# Changes to a minibinder against the terminase small subunit

The target was the terminase small subunit, with the sequence: MGNCEKNDWTKTKQYRNLKRFMIQDLENAGLNREPYLDMVGQYMAFWVQLQMLNQDINERGICVEYQNGNNQMGVTDNKSVAAAVRVNARMESILASLGYKARALKSGASAASGEDDEL

The starting minibinder had the sequence: QNFSLLLLFLELNKALLKQVGSRDKEEAIKMLQKIMKEVSKIGEENSDLFEDFKDKAKIFIKLVQN

This is the structural model for those sequences.
């Protein structure tokens, strides 16, 4: 209880709501199996990383100060911004794969390939 | 379908990252308005996730205003 908010995004209501939503959506589409469940797991892991990165950006901003020798001050990019952009893009890719495969299997239009072929 | 809302979460986060970099208030508000328009097309089929989305949008508005 004491430090779960700061150190464990997996215990937040947002994490629980999101994971439940994704699993339920897979169940409704008949896709609550591998590899779709693994993709949800990957998505949730990236989601946790994204929250930590967003928190850092909120606290430090997009640029951070650094000192060179002689007490000269400079500014450099907050590396969490670039990381957040990459994590966000990976999450989008996962959603596209889940959304595309679910639509293809549900409509019966999985002509090229699907995990289950031609559902 | 339901994954459309999740994509909009990620679009909102992308807008936040761009706003932090550019700090263009009018552009940020326009981005938010387009995102909220797309959310309205989805409806309110999942009130828990819609509530979380609204909370995130409020945080975005606060950041733009500061």
């Amino acid at each position: 209880m004491g430090n779960c908010e700061k150190n464990d995004w997996t215990k937040t209501k947002q994490y629980r709501n999101l994971k439940r939503f994704m699993i339920q959506d897979l169940e409704n589409a008949g896709l609550n199996r591998e590899p779709y469940l693994d993709m949800v797991g990957q998505y949730m892991a990236f989601w946790v990383q994204l929250q930590m990165l967003n928190q850092d950006i909120n606290e430090r901003g997009i640029c951070v100060e650094y000192q060179n020798g002689n007490n000269q001050m400079g500014v450099t990019d907050n590396k969490s911004v670039a990381a957040a952009v990459r994590v966000n893009a990976r999450m989008e890719s996962i959603l596209a794969s889940l959304g595309y495969k679910a639509r293809a299997l549900k409509s019966g239009a999985s002509a090229a390939s699907g995990e289950d072929d031609e559902l | 379908q339901n994954f459309s809302l999740l994509l909009l979460f990620l679009e909102l986060n992308k807008a936040l990252l761009k706003q932090v970099g550019s700090r263009d208030k009018e552009e940020a508000i326009k981005m938010l308005q387009k995102i909220m328009k797309e959310v309205s097309k989805i409806g309110e089929e999942n009130s828990d996730l819609f509530e979380d989305f609204k909370d995130k949008a409020k945080i975005f508005i606060k950041l733009v205003q500061n």

All structures and effects on binding were computed, not measured.

## Round 1: Q1->S and E38->R

Neither the binder's N-terminal Q1 nor E38, in helix 2, had steady target contact. Modeling suggested that, upon Q1->S and E38->R, the binder gained affinity, and both changes were kept. S1 only grazed target D25, and R38 stayed clear. Binder N2, however, gained hydrogen bonds with target F21, Q24 and D25, so the benefit may have been indirect.

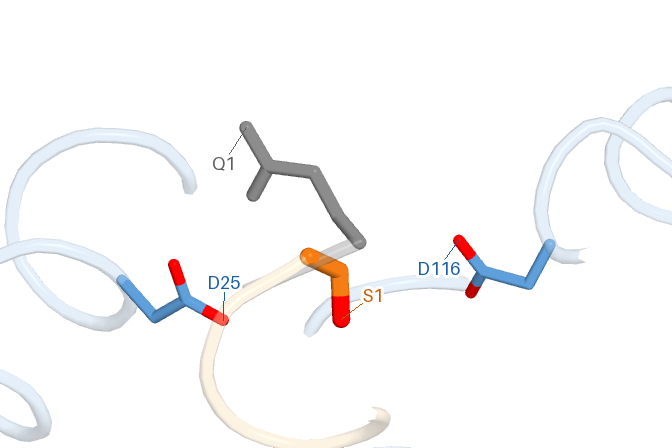
Q1->S near target D25 and D116, with the old side chain gray, the new one orange and target residues blue. The close-ups each come from a single predicted structure, whose polar contacts are dashed; a bond that most other predictions lack is treated as absent in the text.

## Round 2: L17->K

Binder L17, in helix 1, packed against target A84 and V85. Carrying L17->K, the binder was predicted to underperform the incumbent by a wide margin. No reliable binding arrangement emerged, probably because this nonpolar patch could not compensate a buried charge.

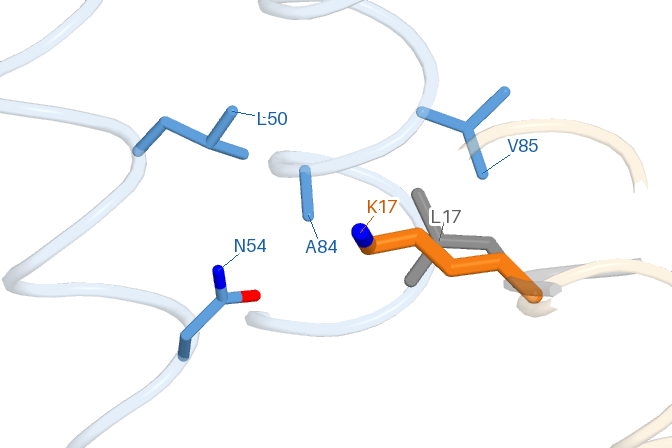
L17->K with target L50, N54, A84 and V85.

## Round 3: K56->F

In binder helix 3, K56 rested against target N54. The K56->F variant was a weaker predicted binder than the incumbent. Phenylalanine kept that contact, but the polar surroundings may have suited lysine better than an aromatic ring.

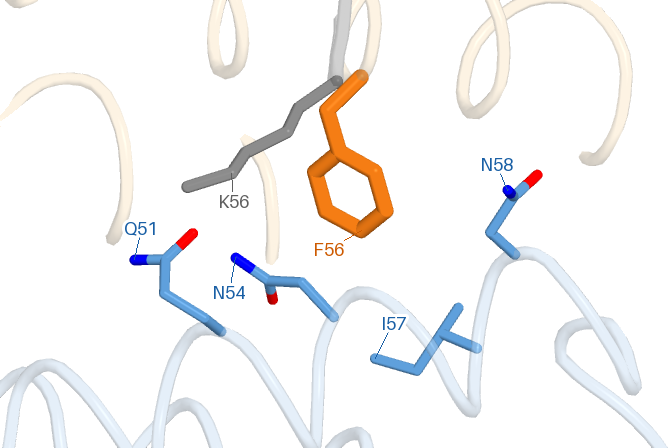
K56->F with target Q51, N54, I57 and N58.

## Round 4: S1->V, N2->R and L10->E

Binder S1 brushed target D25, N2 hydrogen-bonded with target F21, Q24 and D25, and L10, in helix 1, lay against target Y43, N88, M91 and E92. Modeling suggested a large loss of affinity upon these changes, and no dependable complex was found. Glutamate beside target M91 and the acidic E92 was a plausible cause, as was disruption of N2's hydrogen bonds.

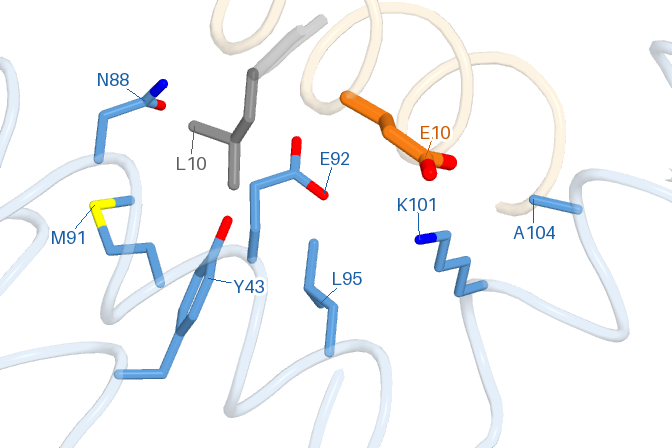
L10->E with target Y43, N88, M91, E92 and L95.

## Round 5: V20->L

Binder V20, in the loop after helix 1, touched target I62. With V20->L, the binder outperformed the incumbent in the predictions and replaced it. Leucine kept that contact and reached target V81, presumably covering more nonpolar surface with its longer side chain.

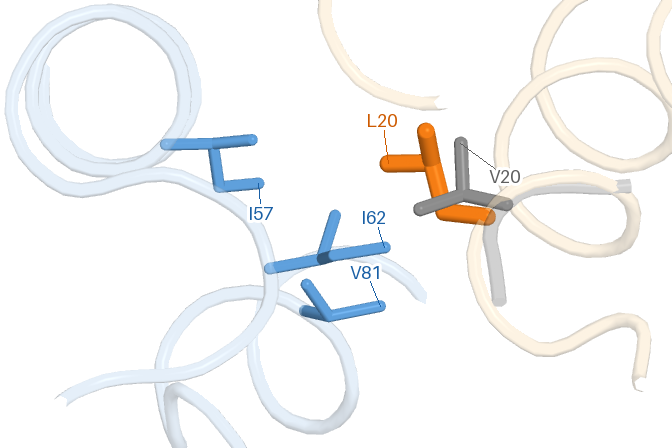
V20->L with target I57, I62 and V81.

## Round 6: F3->R, S4->M and K14->S

In binder helix 1, F3 contacted target M22, D25, L26, L95 and L98, S4 had no steady partner, and K14 formed a salt bridge with target E92. This variant was predicted to bind more weakly than the incumbent. The binder shifted, with R3 pairing with target D25 and touching Y100, and M4 meeting target R103 and A104. The loss of K14's salt bridge and N2's hydrogen bonds may have outweighed these gains.

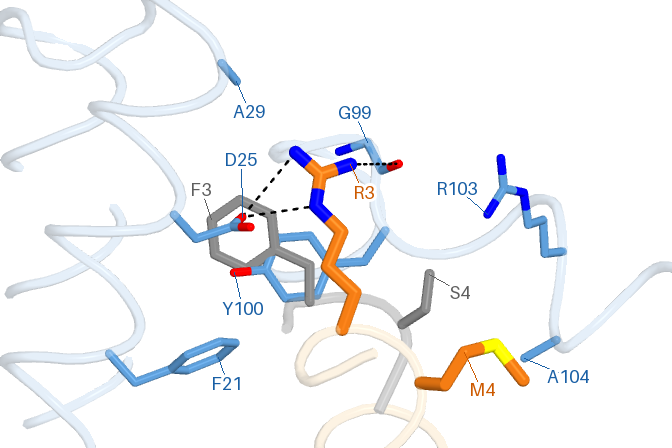
F3->R and S4->M with target D25, Y100, R103 and A104.

## Round 7: S4->M, K30->R and N46->Y

Binder S4, K30 (helix 2) and N46 (a loop) all lacked steady target contacts. Modeling suggested that the binder retained its affinity upon these changes, and the incumbent stood. Only Y46 reached the target, at F21, apparently too peripheral a contact to matter.

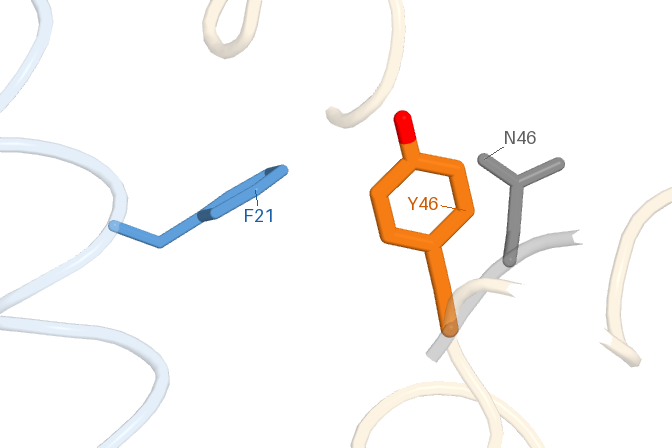
N46->Y with target F21.

## Round 8: L10->I, E11->L and N13->R

Along binder helix 1, L10 touched target Y43, N88, M91, E92 and L95, E11 sat near the like-charged target E92, and N13 hydrogen-bonded to target N88. Carrying these changes, the binder fell far below the incumbent in predicted binding. I10 lost target Y43, L11 grazed E92, and R13 kept the hydrogen bond while packing on target L50 and N88. Bulky arginine or β-branched isoleucine may have fitted poorly, though neither was tested alone.

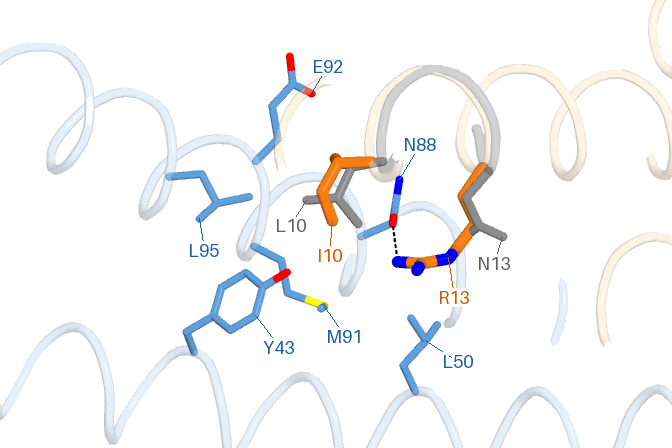
L10->I and N13->R with target Y43, L50, N88 and M91.

## Round 9: L6->M, L10->A and L63->Q

Binder L6, in helix 1, packed against target L18, F21, M22 and L95; L10 spanned target Y43 and N88 to L95; and L63, in helix 3, touched target I57. The variant's predicted binding was indistinguishable from the incumbent's, and it was set aside. A10 shed most of leucine's packing, but M6 reached target Y43 and Q63 hydrogen-bonded to the backbone of target N58, possibly compensating.

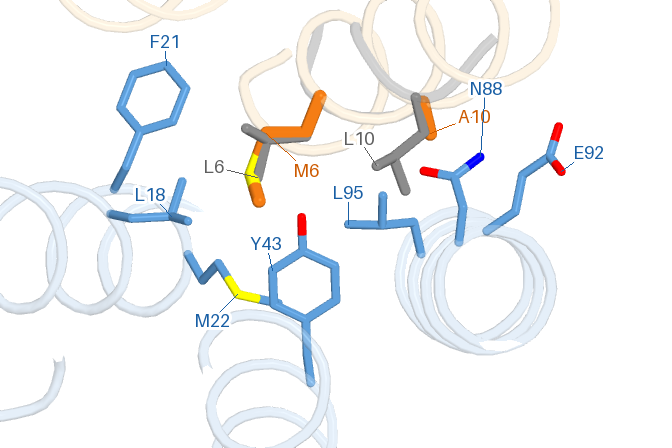
L6->M and L10->A with target L18, F21, M22, Y43 and E92.

## Round 10: D48->E

Binder D48, in helix 3, had no steady partner. Modeling suggested that affinity held level upon D48->E, which was not adopted. The longer side chain hydrogen-bonded to target N17, but an exposed bond probably gains little over one with water.

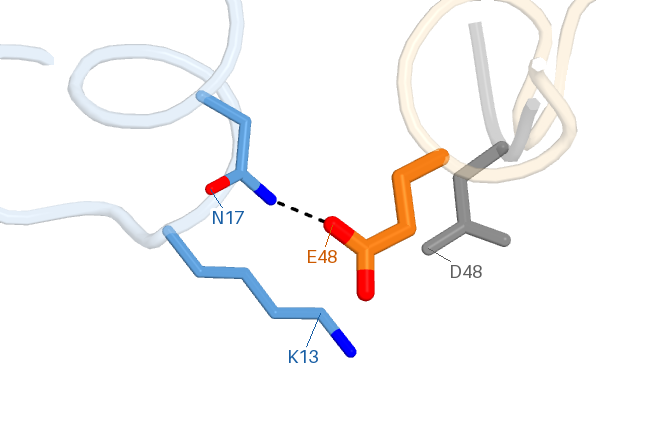
D48->E with target K13 and N17.

## Round 11: L10->Q, E11->K and A15->T

In binder helix 1, L10 packed between target Y43, N88, M91, E92 and L95, E11 neighbored target E92, and A15 had no steady contact. With these changes, the binder matched the incumbent in the predictions without displacing it. Q10 hydrogen-bonded to target Y43 and N88, suggesting that this site accepted a neutral polar group. K11 touched target E92, while T15 remained free.

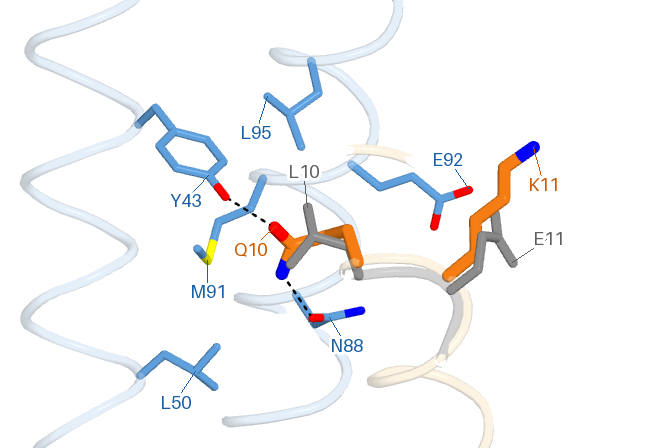
L10->Q and E11->K with target Y43, N88, M91 and E92.

## Round 12: F3->R, L10->Q and L16->Y

Binder F3 lay against target D25 and nearby nonpolar residues, L10 occupied the site by target Y43 and N88, and L16, also in helix 1, had no steady partner. The variant was a stronger predicted binder and became the incumbent. R3 formed a salt bridge with target D25, Q10 hydrogen-bonded to target Y43 and N88, and Y16 skimmed target N54 and I57. The binder shifted, giving up N2's hydrogen bonds but bringing L6 and L7 onto target Y100. Unlike in round 6, R3 was accompanied by K14, which may have helped, but no single change could be credited.

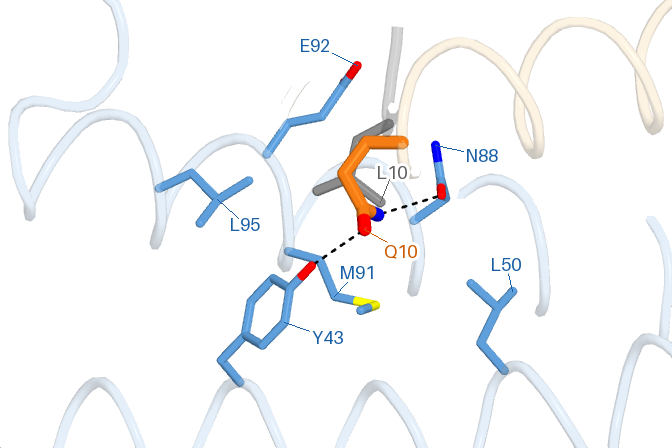
L10->Q with target Y43, N88, M91 and E92.

## Round 13: S4->M

Binder S4 still had no steady contact. Modeling suggested essentially unchanged affinity upon S4->M, so serine stayed. Methionine found no lasting partner either, which likely explained the indifference.

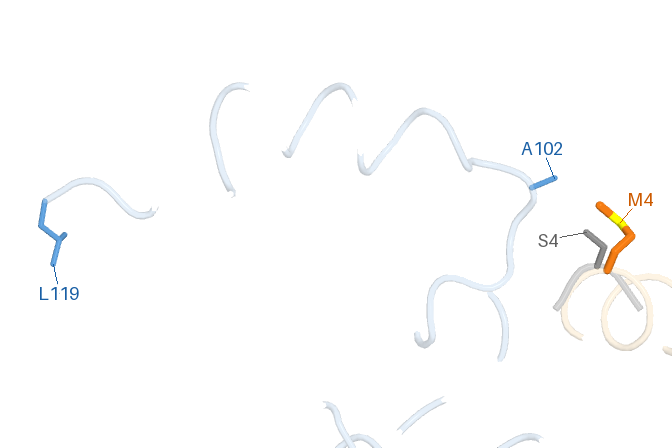
S4->M with target A102 and L119.

## Round 14: N2->I, Q33->N and F60->Y

Binder N2 touched target F21, Q33 in helix 2 had no steady contact, and F60 in helix 3 grazed target N54. Bearing these changes, the binder was predicted to underperform the incumbent severely. I2 packed on target F21 and D25, and N33 stayed clear. Y60 hydrogen-bonded to target N54, while binder N13 switched from that residue to target N88 and binder Q10 lost its side-chain bond to N88. This rearrangement may have been costly.

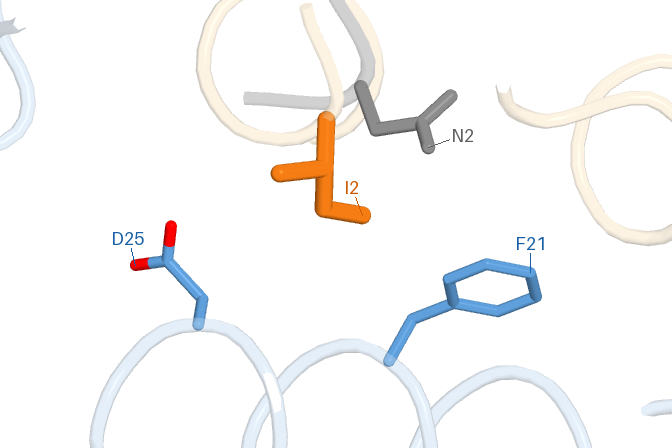
N2->I with target F21 and D25.

## Round 15: E11->K and N46->Y

Neither binder E11 nor N46 steadily touched the target. The variant was a far weaker predicted binder than the incumbent. K11 engaged the target's terminal L119, Y46 met target F21, and the binder shifted, detaching its N13 from target L50 and N54. Both changes had been tolerated in earlier combinations, so the shift may have been responsible, though the contacts left its cause unclear.

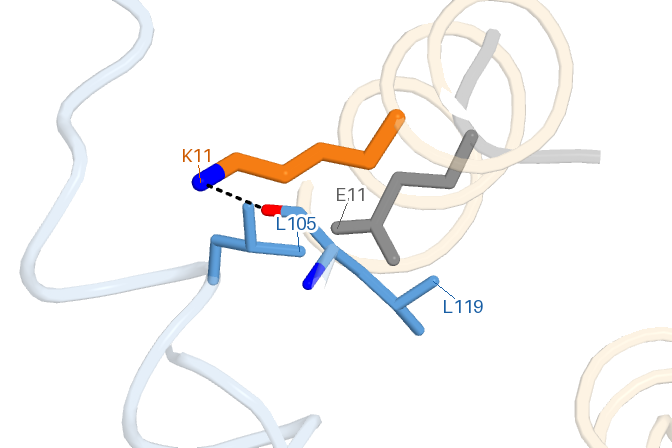
E11->K with target L105 and L119.

## Round 16: S4->M, L6->V and K56->M

Binder S4 was free, L6 packed against target L18, F21, M22, L95 and Y100, and K56 hydrogen-bonded to target Q51. Modeling suggested that the binder lost affinity upon these changes. M4 brushed target A104, V6 no longer reached target M22, and M56 had no steady contact. Since S4->M alone had been neutral, the smaller valine or the lost hydrogen bond was the likelier cause.

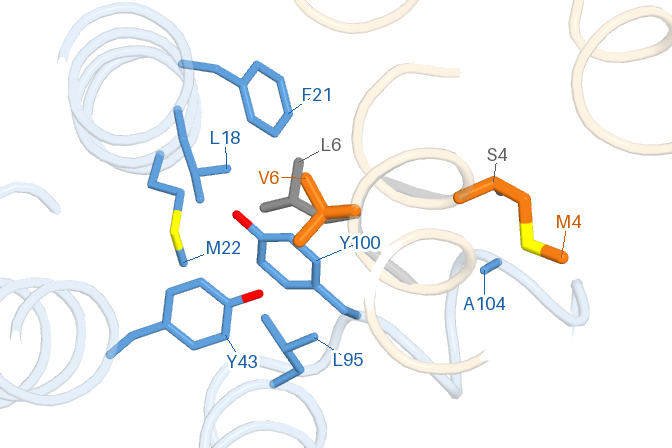
L6->V and S4->M with target L18, F21, M22, Y100 and A104.

## Round 17: L6->V and D48->E

Binder L6 occupied the same nonpolar patch, while D48 now touched target N17 and formed a salt bridge with target R20. With both changes, the binder equaled the incumbent in predicted binding, and neither was kept. E48 preserved aspartate's contacts, and V6 again lost only target M22. Valine thus seemed tolerable, pointing to K56->M as the liability in round 16.

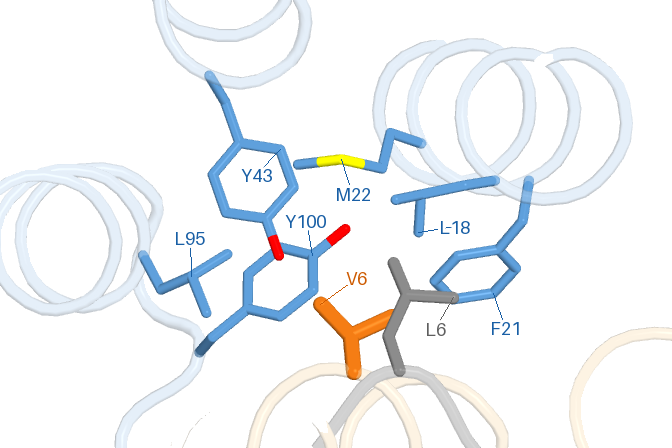
L6->V with target L18, F21, M22, L95 and Y100.

## Round 18: L20->F and L63->T

Binder L20 packed against target I57 and I62, and L63 against target N58. This variant was predicted to bind more weakly than the incumbent. F20 added target V81 and T63 hydrogen-bonded to target N58, while binder Q10 lost its side-chain bond to target N88. The added contacts did not explain the decline, although the larger ring may have fitted awkwardly.

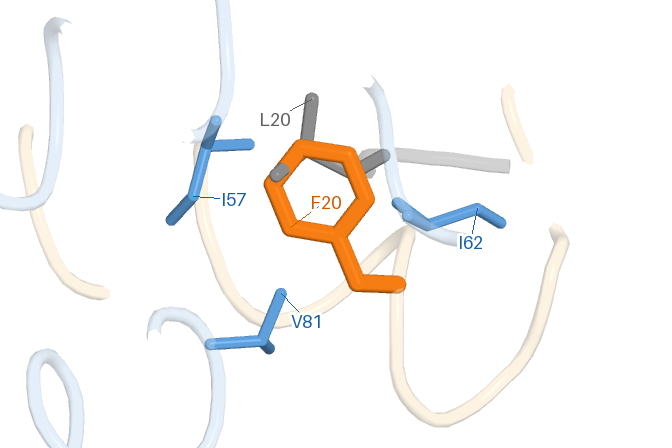
L20->F with target I57, I62 and V81.

## The final design and the target's preferences

The best design, from round 12, combined Q1->S, F3->R, L10->Q, L16->Y, V20->L and E38->R, and was predicted to bind far better than the starting minibinder.

Its sequence was: SNRSLLLLFQELNKAYLKQLGSRDKEEAIKMLQKIMKRVSKIGEENSDLFEDFKDKAKIFIKLVQN

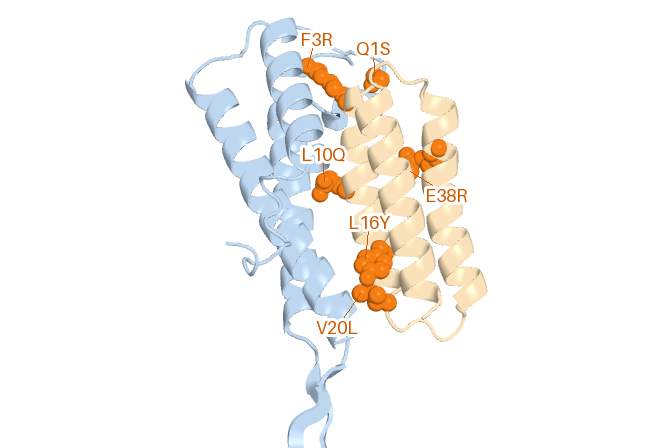
The final complex, with the target pale blue, the binder pale orange and side chains differing from the start as orange spheres.

The predictions favored an interface carried by binder helix 1 and supported by helix 3. Aliphatic side chains suited binder position 6, against target L18, F21, L95 and Y100; position 17, against target A84 and V85; and position 20, where leucine outdid valine beside target I62. Binder L7 and L49 extended this packing.

Among polar contacts, the predictions favored binder R3 opposite target D25 together with Q10 at target Y43 and N88, although their benefit appeared only in combination with Y16. They also supported retaining binder N13 near target N54, K14 opposite target E92 and K56 near target Q51, while the acidic binder D48 and D52 paired with target R20 and K13.

The predictions disfavored lysine at binder position 17, nonpolar replacements at 56 and, less certainly, glutamate at 10 or arginine at 13. Extra peripheral contacts seldom improved predicted binding, and the favored design kept its nonpolar packing and central hydrogen bonds together.